# A nanobody against a Streptomyces effector-associated domain

This site posed a problem of mixed chemistry. Small nonpolar patches on the target's helices lay beside loops carrying acidic and basic side chains, so a binder had to cover the former without stranding the charges of the latter. The target was an effector-associated domain-containing protein from an unclassified Streptomyces, possibly just one domain of it.

Target sequence: MDDRDDDPSLRRGRGRPDHEWQRVVVQALTASPVLADRSARAMLVELVGDVLGRPVHLREQATVPLQFLELVRFCVREDGGLPALAHAVRTVAGDGLTADTVGEQVRKFLEAVAPGRAGER

Starting nanobody (VHH, 119 residues): QVQLQESGGGLVQAGGSLRLSCAASGTISSIRYVGWYRQAPGKQREWVAGIFRTGVTLYADFVKGRFTISRDNAKNTVFLQMNSLKPEDTAVYYCNRARRIGGIYLDPWGKGTQVTVSS

Folding the sequences together gives this model.
């Protein structure tokens, strides 16, 4: 009867390969001319929270790439977080290489991550 | 544990319409995000559309304007209204939460629902 995401038992011991995917996304965010602006980065975080229906609180980090990594890691852990990130990046940074790269990486993650039924793995 | 089940597929002529259903076994209002995906024979699965509990909707570029995703909490269902169907829309369609907790993916793909669009 409990339909929440935090099922008491974990079913699998393995997620997607991990640090390379996150590095590609962080590099794309870091390369954005729009997201070089602190105000635009704040809008990005706010919009992620608006889409998810909860505020996003991130630890402050020493560098911009580390701050993006903190955001990306939050979105990986949060139900719906990665689709929200892809949407927010396109909204704030506009159409272009950054939004396309982030969108593509998120889509690949989502398309690959759910295993099939028994016999479809 | 909430499961999703796809239905509503069928055979239609090009230009026709279908409405797919993604029915939840539990309360759908507790589900933050549902995505629709499709896979044609011999192709990789691709994302089609998504909807958040907040009502925000997202669409892949190739289907925007022809498909509409919606949710009905009273019916415990997410719908994909597909209009102006083309033969290239022929695929098995899946819905999935695509959740991840602690690096573990929780939601296996269902059987899907076949959509066949004849020319």
């Amino acid at each position: 009867m409990d339909d929440r995401d935090d099922d008491p038992s974990l079913r699998r011991g393995r997620g997607r390969p991990d640090h390379e995917w996150q590095r590609v996304v962080v590099q794309a965010l870091t390369a954005s001319p729009v997201l070089a602006d602190r105000s635009a980065r704040a809008m990005l975080v706010e919009l992620v929270g608006d889409v998810l229906g909860r505020p996003v609180h991130l630890r402050e980090q020493a560098t911009v790439p580390l701050q993006f990594l903190e955001l990306v890691r939050f979105c990986v852990r949060e139900d719906g977080g990665l689709p929200a990130l892809a949407h927010a990046v396109r909204t704030v940074a506009g159409d272009g290489l950054t939004a396309d790269t982030v969108g593509e990486q998120v889509r690949k993650f989502l398309e690959a991550v759910a295993p099939g039924r028994a016999g479809e793995r | 544990q909430v499961q999703l089940q796809e239905s509503g597929g069928g055979l239609v002529q090009a230009g026709g319409s279908l409405r797919l259903s993604c029915a939840a076994s539990g309360t759908i209002s507790s589900i933050r995000y549902v995505g629709w995906y499709r896979q044609a024979p011999g192709k990789q699965r691709e994302w089609v559309a998504g909807i958040f509990r907040t009502g925000v909707t997202l669409y892949a570029d190739f289907v925007k304007g022809r498909f509409t995703i919606s949710r009905d909490n009273a019916k415990n269902t997410v719908f994909l209204q597909m209009n102006s169907l083309k033969p290239e829309d022929t695929a098995v369609y899946y819905c999935n939460r695509a959740r991840r907790i602690g690096g573990i993916y929780l939601d296996p793909w269902g059987k899907g629902t076949q959509v066949t669009v004849s020319s």

All structures and binding changes described here were computed, and none was observed experimentally. Numbering runs sequentially along each chain, with no antibody scheme. Substitutions were always in the nanobody, and each round was compared with the incumbent, the best design up to that point.

## CDR3 and the central nonpolar patch

Round 1 combined Arg99Gln, Ile104Met and Leu106His in CDR3. Arg99 had rested against target Asp79, Ile104 had grazed target Arg11, and Leu106 had no stable partner. The variant was predicted to bind more tightly and became the incumbent. Its pose shifted, leaving Gln99 brushing target Val76 and Asp79 and the other two without steady contacts. The contacts did not explain the gain, and no single substitution could be credited.

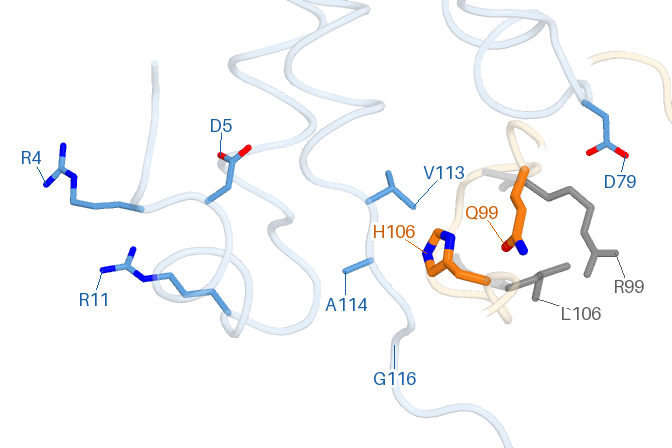
Arg99Gln and Leu106His with target residues including Arg11, Asp79 and Val113; in the close-ups, old side chains are gray, new ones orange and target residues blue. Dashes in these pictures mark polar contacts in a single prediction; the text counts only contacts that most of the models share.

Round 2 tested Phe52Ile in CDR2, where the ring had lain across target Val51, Leu52, Gly80, Pro83 and Ala84. Predicted affinity was far lower, and the variant could not be placed with confidence. Isoleucine is also hydrophobic, but its smaller, branched shape probably could not span a patch that suited a flat ring.

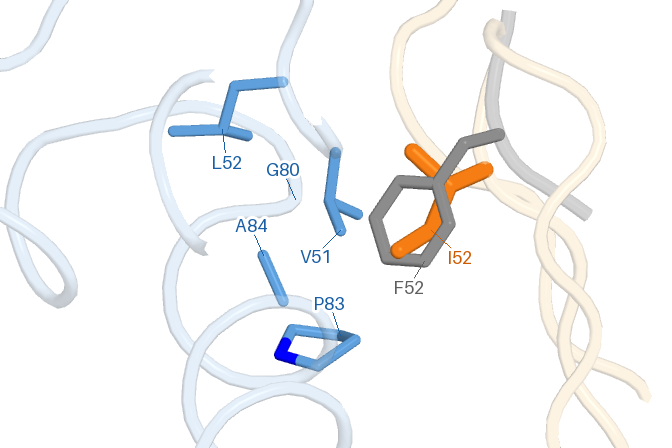
Phe52Ile with target Val51, Leu52, Gly80, Pro83 and Ala84.

Round 3 paired Tyr33Arg in CDR1 with Leu58Arg in CDR2. Tyr33 had covered target Gly80 and Pro83, while Leu58 had met target Pro83 and His87. The pair was far inferior by the score, with no reliable pose. Positive charges plausibly fitted this largely nonpolar surface poorly, though either substitution might have been responsible.

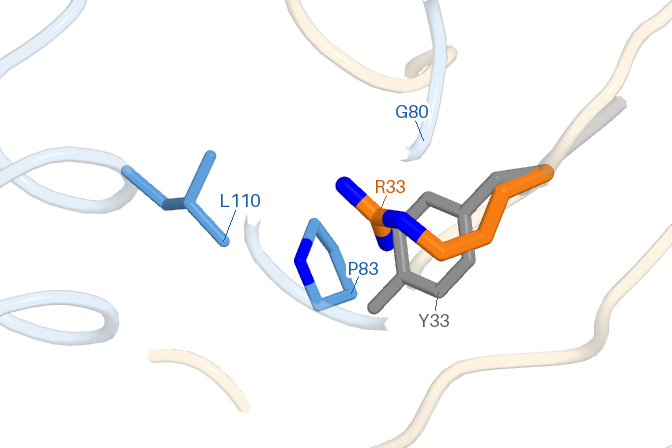
Tyr33Arg, laid onto the earlier design's pose, with target Gly80, Pro83 and Leu110.

## Along the CDR3 loop

Round 4 made Tyr105Leu, at a residue with no steady target contact in the incumbent. This design was predicted to bind more weakly. Leu105 only skimmed target Ala112 and Ala114. Although nanobody Arg100 gained a hydrogen bond to the backbone of target Phe109, framework Tyr37 and Trp47 lost their packing on target Leu110 and Glu111, respectively, suggesting an indirect cost.

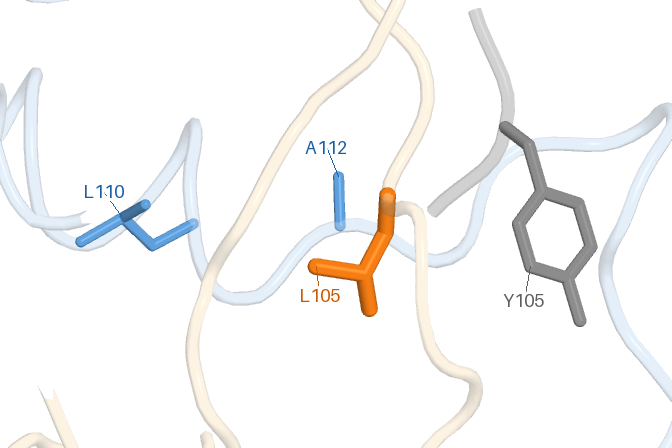
Tyr105Leu with target Leu110 and Ala112, the old binder laid onto the new pose.

In round 5, Arg100Ser replaced a long side chain that had only lightly touched target Val76 and Arg77. Predicted affinity was much higher, and the variant took over as incumbent. In a shifted pose, Ser100 hydrogen-bonded to the backbone of target Val76, packed against Arg77 and bonded through its own backbone to Asp79. Nanobody Ala98 and Tyr105 formed backbone-to-backbone hydrogen bonds with target Gly80 and Gly15, respectively, although some packing elsewhere was lost. A small polar residue probably let CDR3 settle close to the end of this target helix.

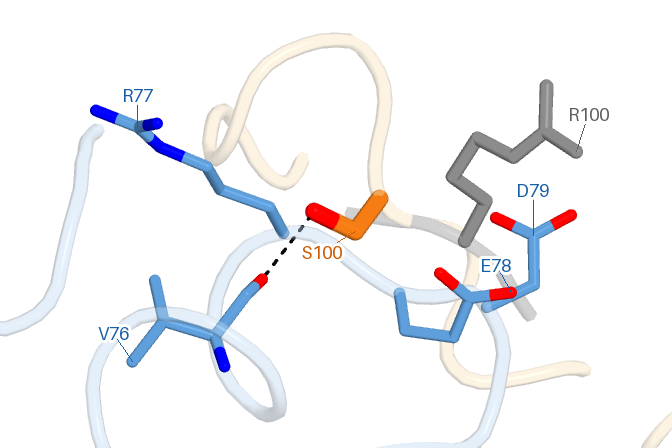
Arg100Ser with target Val76, Arg77, Glu78 and Asp79.

Round 6 introduced Arg97Tyr at the base of CDR3, where the arginine now had no lasting contact with the target. The variant was predicted to bind much more weakly and yielded no trustworthy pose. No lost contact of Arg97 accounted for this.

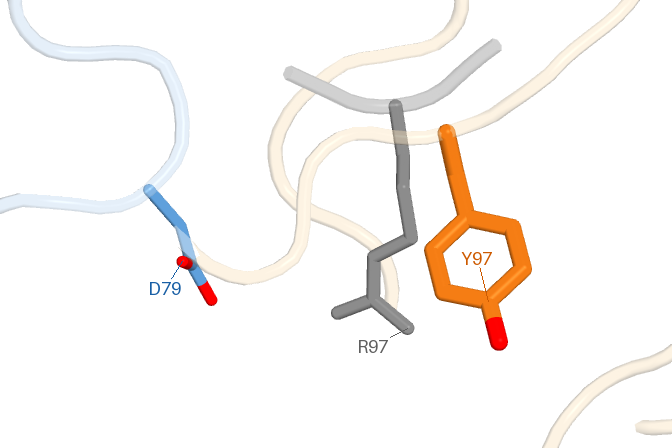
Arg97Tyr with target Asp79.

Round 7 changed the same uncontacted residue with Arg97Lys. Predicted affinity was again far lower. Lys97 just reached target Arg14, and nanobody Ser100 stopped packing on target Arg77. Positive charge alone was apparently insufficient, so arginine's length or guanidinium group may have supported the loop's shape.

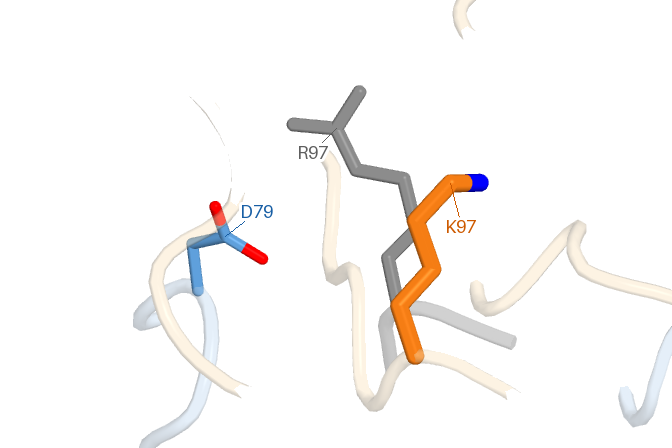
Arg97Lys with target Asp79.

Round 8 tried Gly103Val, where the glycine had brushed target Gly15, Arg16, Val76 and Arg77. By the score, the result was far inferior. The pose moved, Val103 merely grazed target Ser9, and nanobody Tyr105 lost its backbone bond to target Gly15 and its packing on Leu82 and Leu110. The loop probably needed glycine's compactness or backbone freedom here.

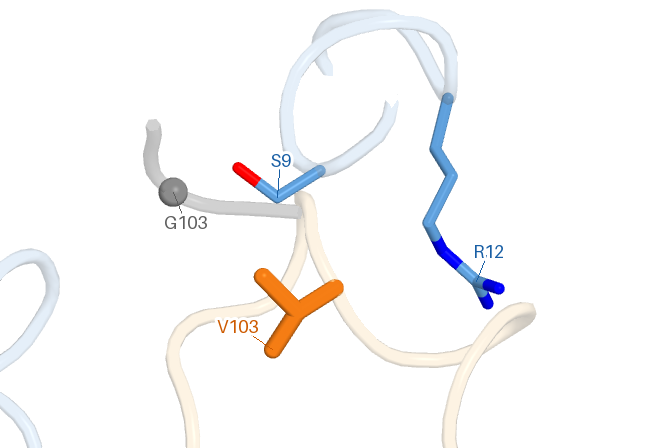
Gly103Val with target Ser9 and Arg12, the old binder laid onto the new pose.

## The edges of the interface

Round 9 examined Leu58Tyr, at a leucine that packed against target His87. The design was predicted to bind far more weakly, and no dependable pose emerged. A larger, rigid ring may have been hard to accommodate beside that helix.

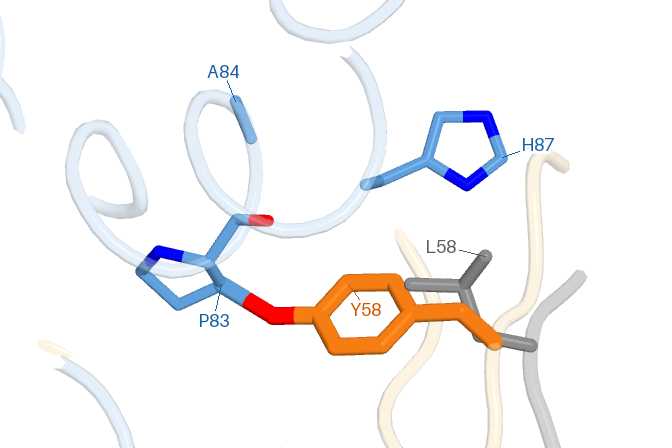
Leu58Tyr with target Pro83, Ala84 and His87.

Round 10 made Gly102Tyr, where the glycine backbone had hydrogen-bonded to target Arg16. Predicted affinity fell sharply. Tyr102 lay against target Arg16 and Arg77 in an altered pose, and nanobody Ile101 also gained packing. However, the bonds from Ser100 to target Val76 and from Tyr105 to target Gly15 disappeared. The added bulk seemed to displace the loop from its backbone partners.

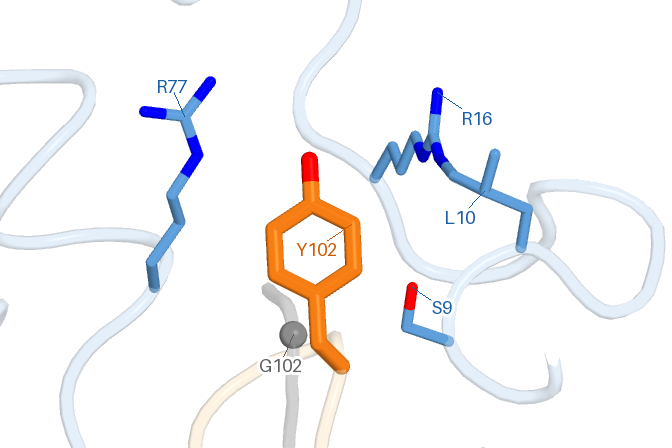
Gly102Tyr with target Ser9, Leu10, Arg16 and Arg77.

Round 11 combined Arg32Lys and Tyr33Phe in CDR1. Arg32 had formed a salt bridge with target Glu78 and packed on Asp79, but also sat near the like charge of target Arg54. Tyr33 had rested on target Pro83. The pair was superior by the score and was carried forward. Lys32 kept both acidic partners without the close approach to Arg54, and Phe33 stayed on Pro83. Nanobody Tyr37 regained target Leu110, while two CDR3 backbone bonds were lost. Reduced repulsion may have helped, as might removing a hydroxyl near nonpolar surface, but the two were not separated.

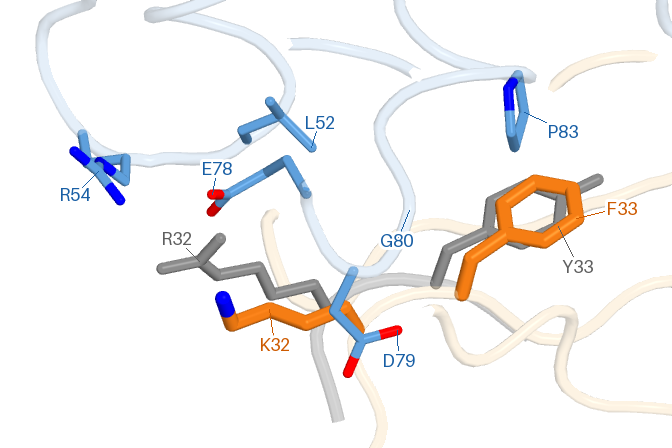
Arg32Lys and Tyr33Phe with target Arg54, Glu78, Asp79 and Pro83.

## CDR3 positions 98 and 100

Round 12 tested Ser100Val, at a serine then hydrogen-bonded to the backbone of target Val76 and Arg77. The variant was predicted to bind much more weakly. The pose changed, and Val100 lay on target Phe109 and Val113 instead. Valine has no hydroxyl, so it probably could not anchor the loop at the helix end.

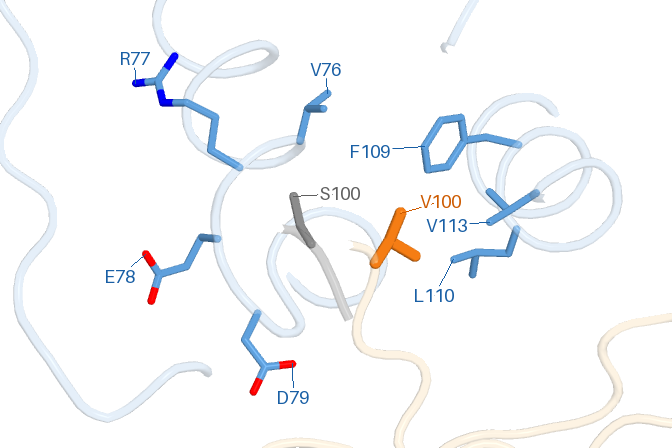
Ser100Val with target Val76, Arg77, Phe109 and Val113.

In round 13, Ala98Leu enlarged a residue that had made only glancing contact with target Arg14, Asp79 and Leu110. Predicted affinity was higher, making this the new incumbent. Leu98 packed against target Arg14, Pro83 and Leu110, apparently filling space that alanine had left open. Nanobody Tyr37 gained a hydrogen bond to target Arg14 and Trp47 reached target Leu110, though some packing on target Glu111 and Leu82 was lost.

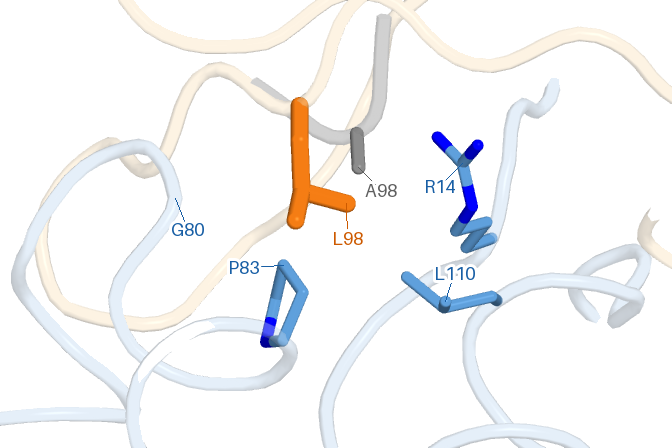
Ala98Leu with target Arg14, Gly80, Pro83 and Leu110.

Round 14 applied the reversion Ser100Arg. The serine had bonded to the backbone of target Val76, packed on Arg77 and made a backbone bond to Asp79. The reversion was far inferior by the score. Arg100 retained those contacts and added others, but the pose shifted, and nanobody Tyr37, Arg97 and Leu98 all lost their hold on target Arg14. Together with rounds 5 and 12, this suggested that the position needed small size as well as hydrogen bonding.

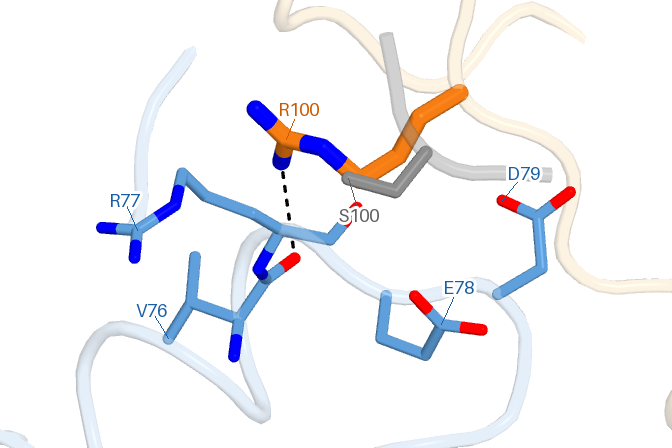
Ser100Arg with target Val76, Arg77, Glu78 and Asp79.

## CDR2 and the surrounding surface

Round 15 brought together Phe33Tyr, Leu58Glu and Met104Leu. Phe33 had covered target Gly80 and Pro83, Leu58 had touched target Pro83 and His87, and Met104 had lain along target Gly15 and Arg16. Predicted affinity was lower. Tyr33 and Leu104 kept the same partners, while Glu58 hydrogen-bonded to His87 but left Pro83. Nanobody Arg45 gained bonds to the target backbone, whereas Tyr37 lost its bond to target Arg14 and Trp47 lost target Leu110. Reduced nonpolar packing may have mattered, but no one substitution could be blamed.

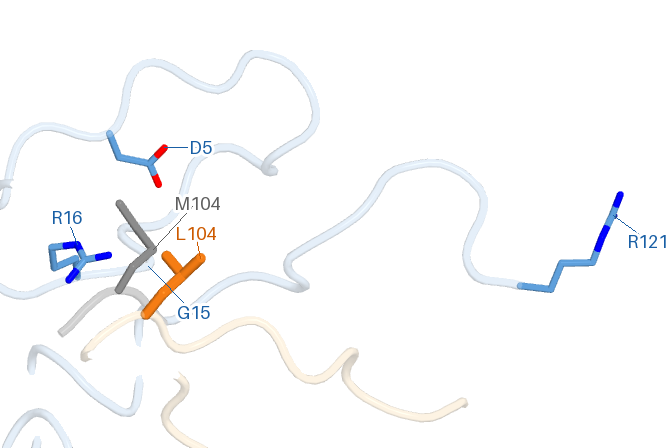
Met104Leu with target Asp5, Gly15, Arg16 and Arg121.

Round 16 made Thr54His. The threonine had both packed on target Val51 and hydrogen-bonded to its backbone. The variant was predicted to bind more weakly. His54 kept the bond but packed on target Leu52 and Gly53, and nanobody Phe52 lost contact with that leucine. The bulkier ring probably crowded its neighbour.

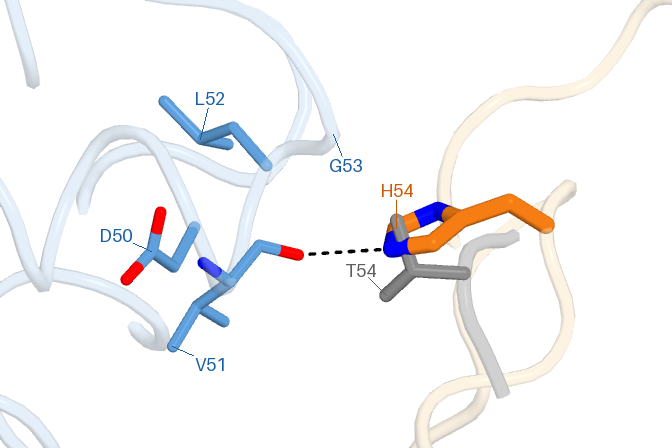
Thr54His with target Asp50, Val51, Leu52 and Gly53.

## The interface as a whole

The best design was the incumbent from round 13, carrying Arg32Lys, Tyr33Phe, Ala98Leu, Arg99Gln, Arg100Ser, Ile104Met and Leu106His. It was predicted to bind far more tightly than the start, with a confidently modelled interface.

Final sequence: QVQLQESGGGLVQAGGSLRLSCAASGTISSIKFVGWYRQAPGKQREWVAGIFRTGVTLYADFVKGRFTISRDNAKNTVFLQMNSLKPEDTAVYYCNRLQSIGGMYHDPWGKGTQVTVSS

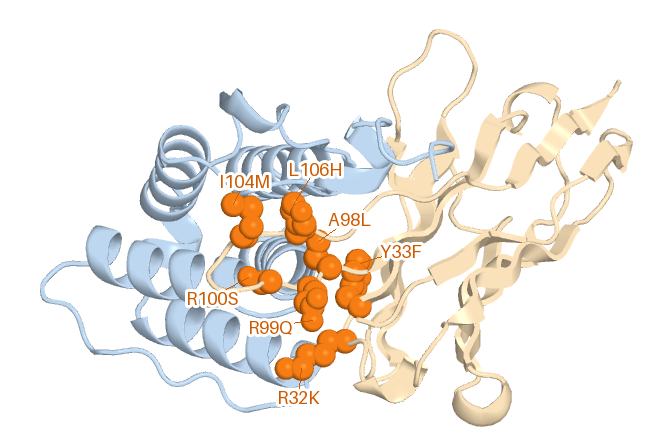
The whole final complex, with the target pale blue, the nanobody pale orange and side chains that differ from the start as orange spheres.

The predictions favored nonpolar cover around target Pro83: aromatic rings at nanobody positions 52 and 33, leucine at 58, and a leucine at 98 that also reached target Leu110 and Arg14 alongside framework Tyr37. Compact Thr54 suited target Val51. Lys32 paired with target Glu78, although its benefit was seen only together with Phe33.

In CDR3, the predictions favored a close backbone fit, with a small hydrogen-bonding residue at 100, glycines at 102 and 103, and Tyr105 bonding to the target backbone at Arg14, Gly15 and Val76. They also favored keeping Arg97, for reasons its contacts left unclear. They disfavored bulk at 54, 100, 102 and 103, tyrosine at 58, loss of the ring at 52 or 105 and, less certainly, charged side chains over the Pro83 patch.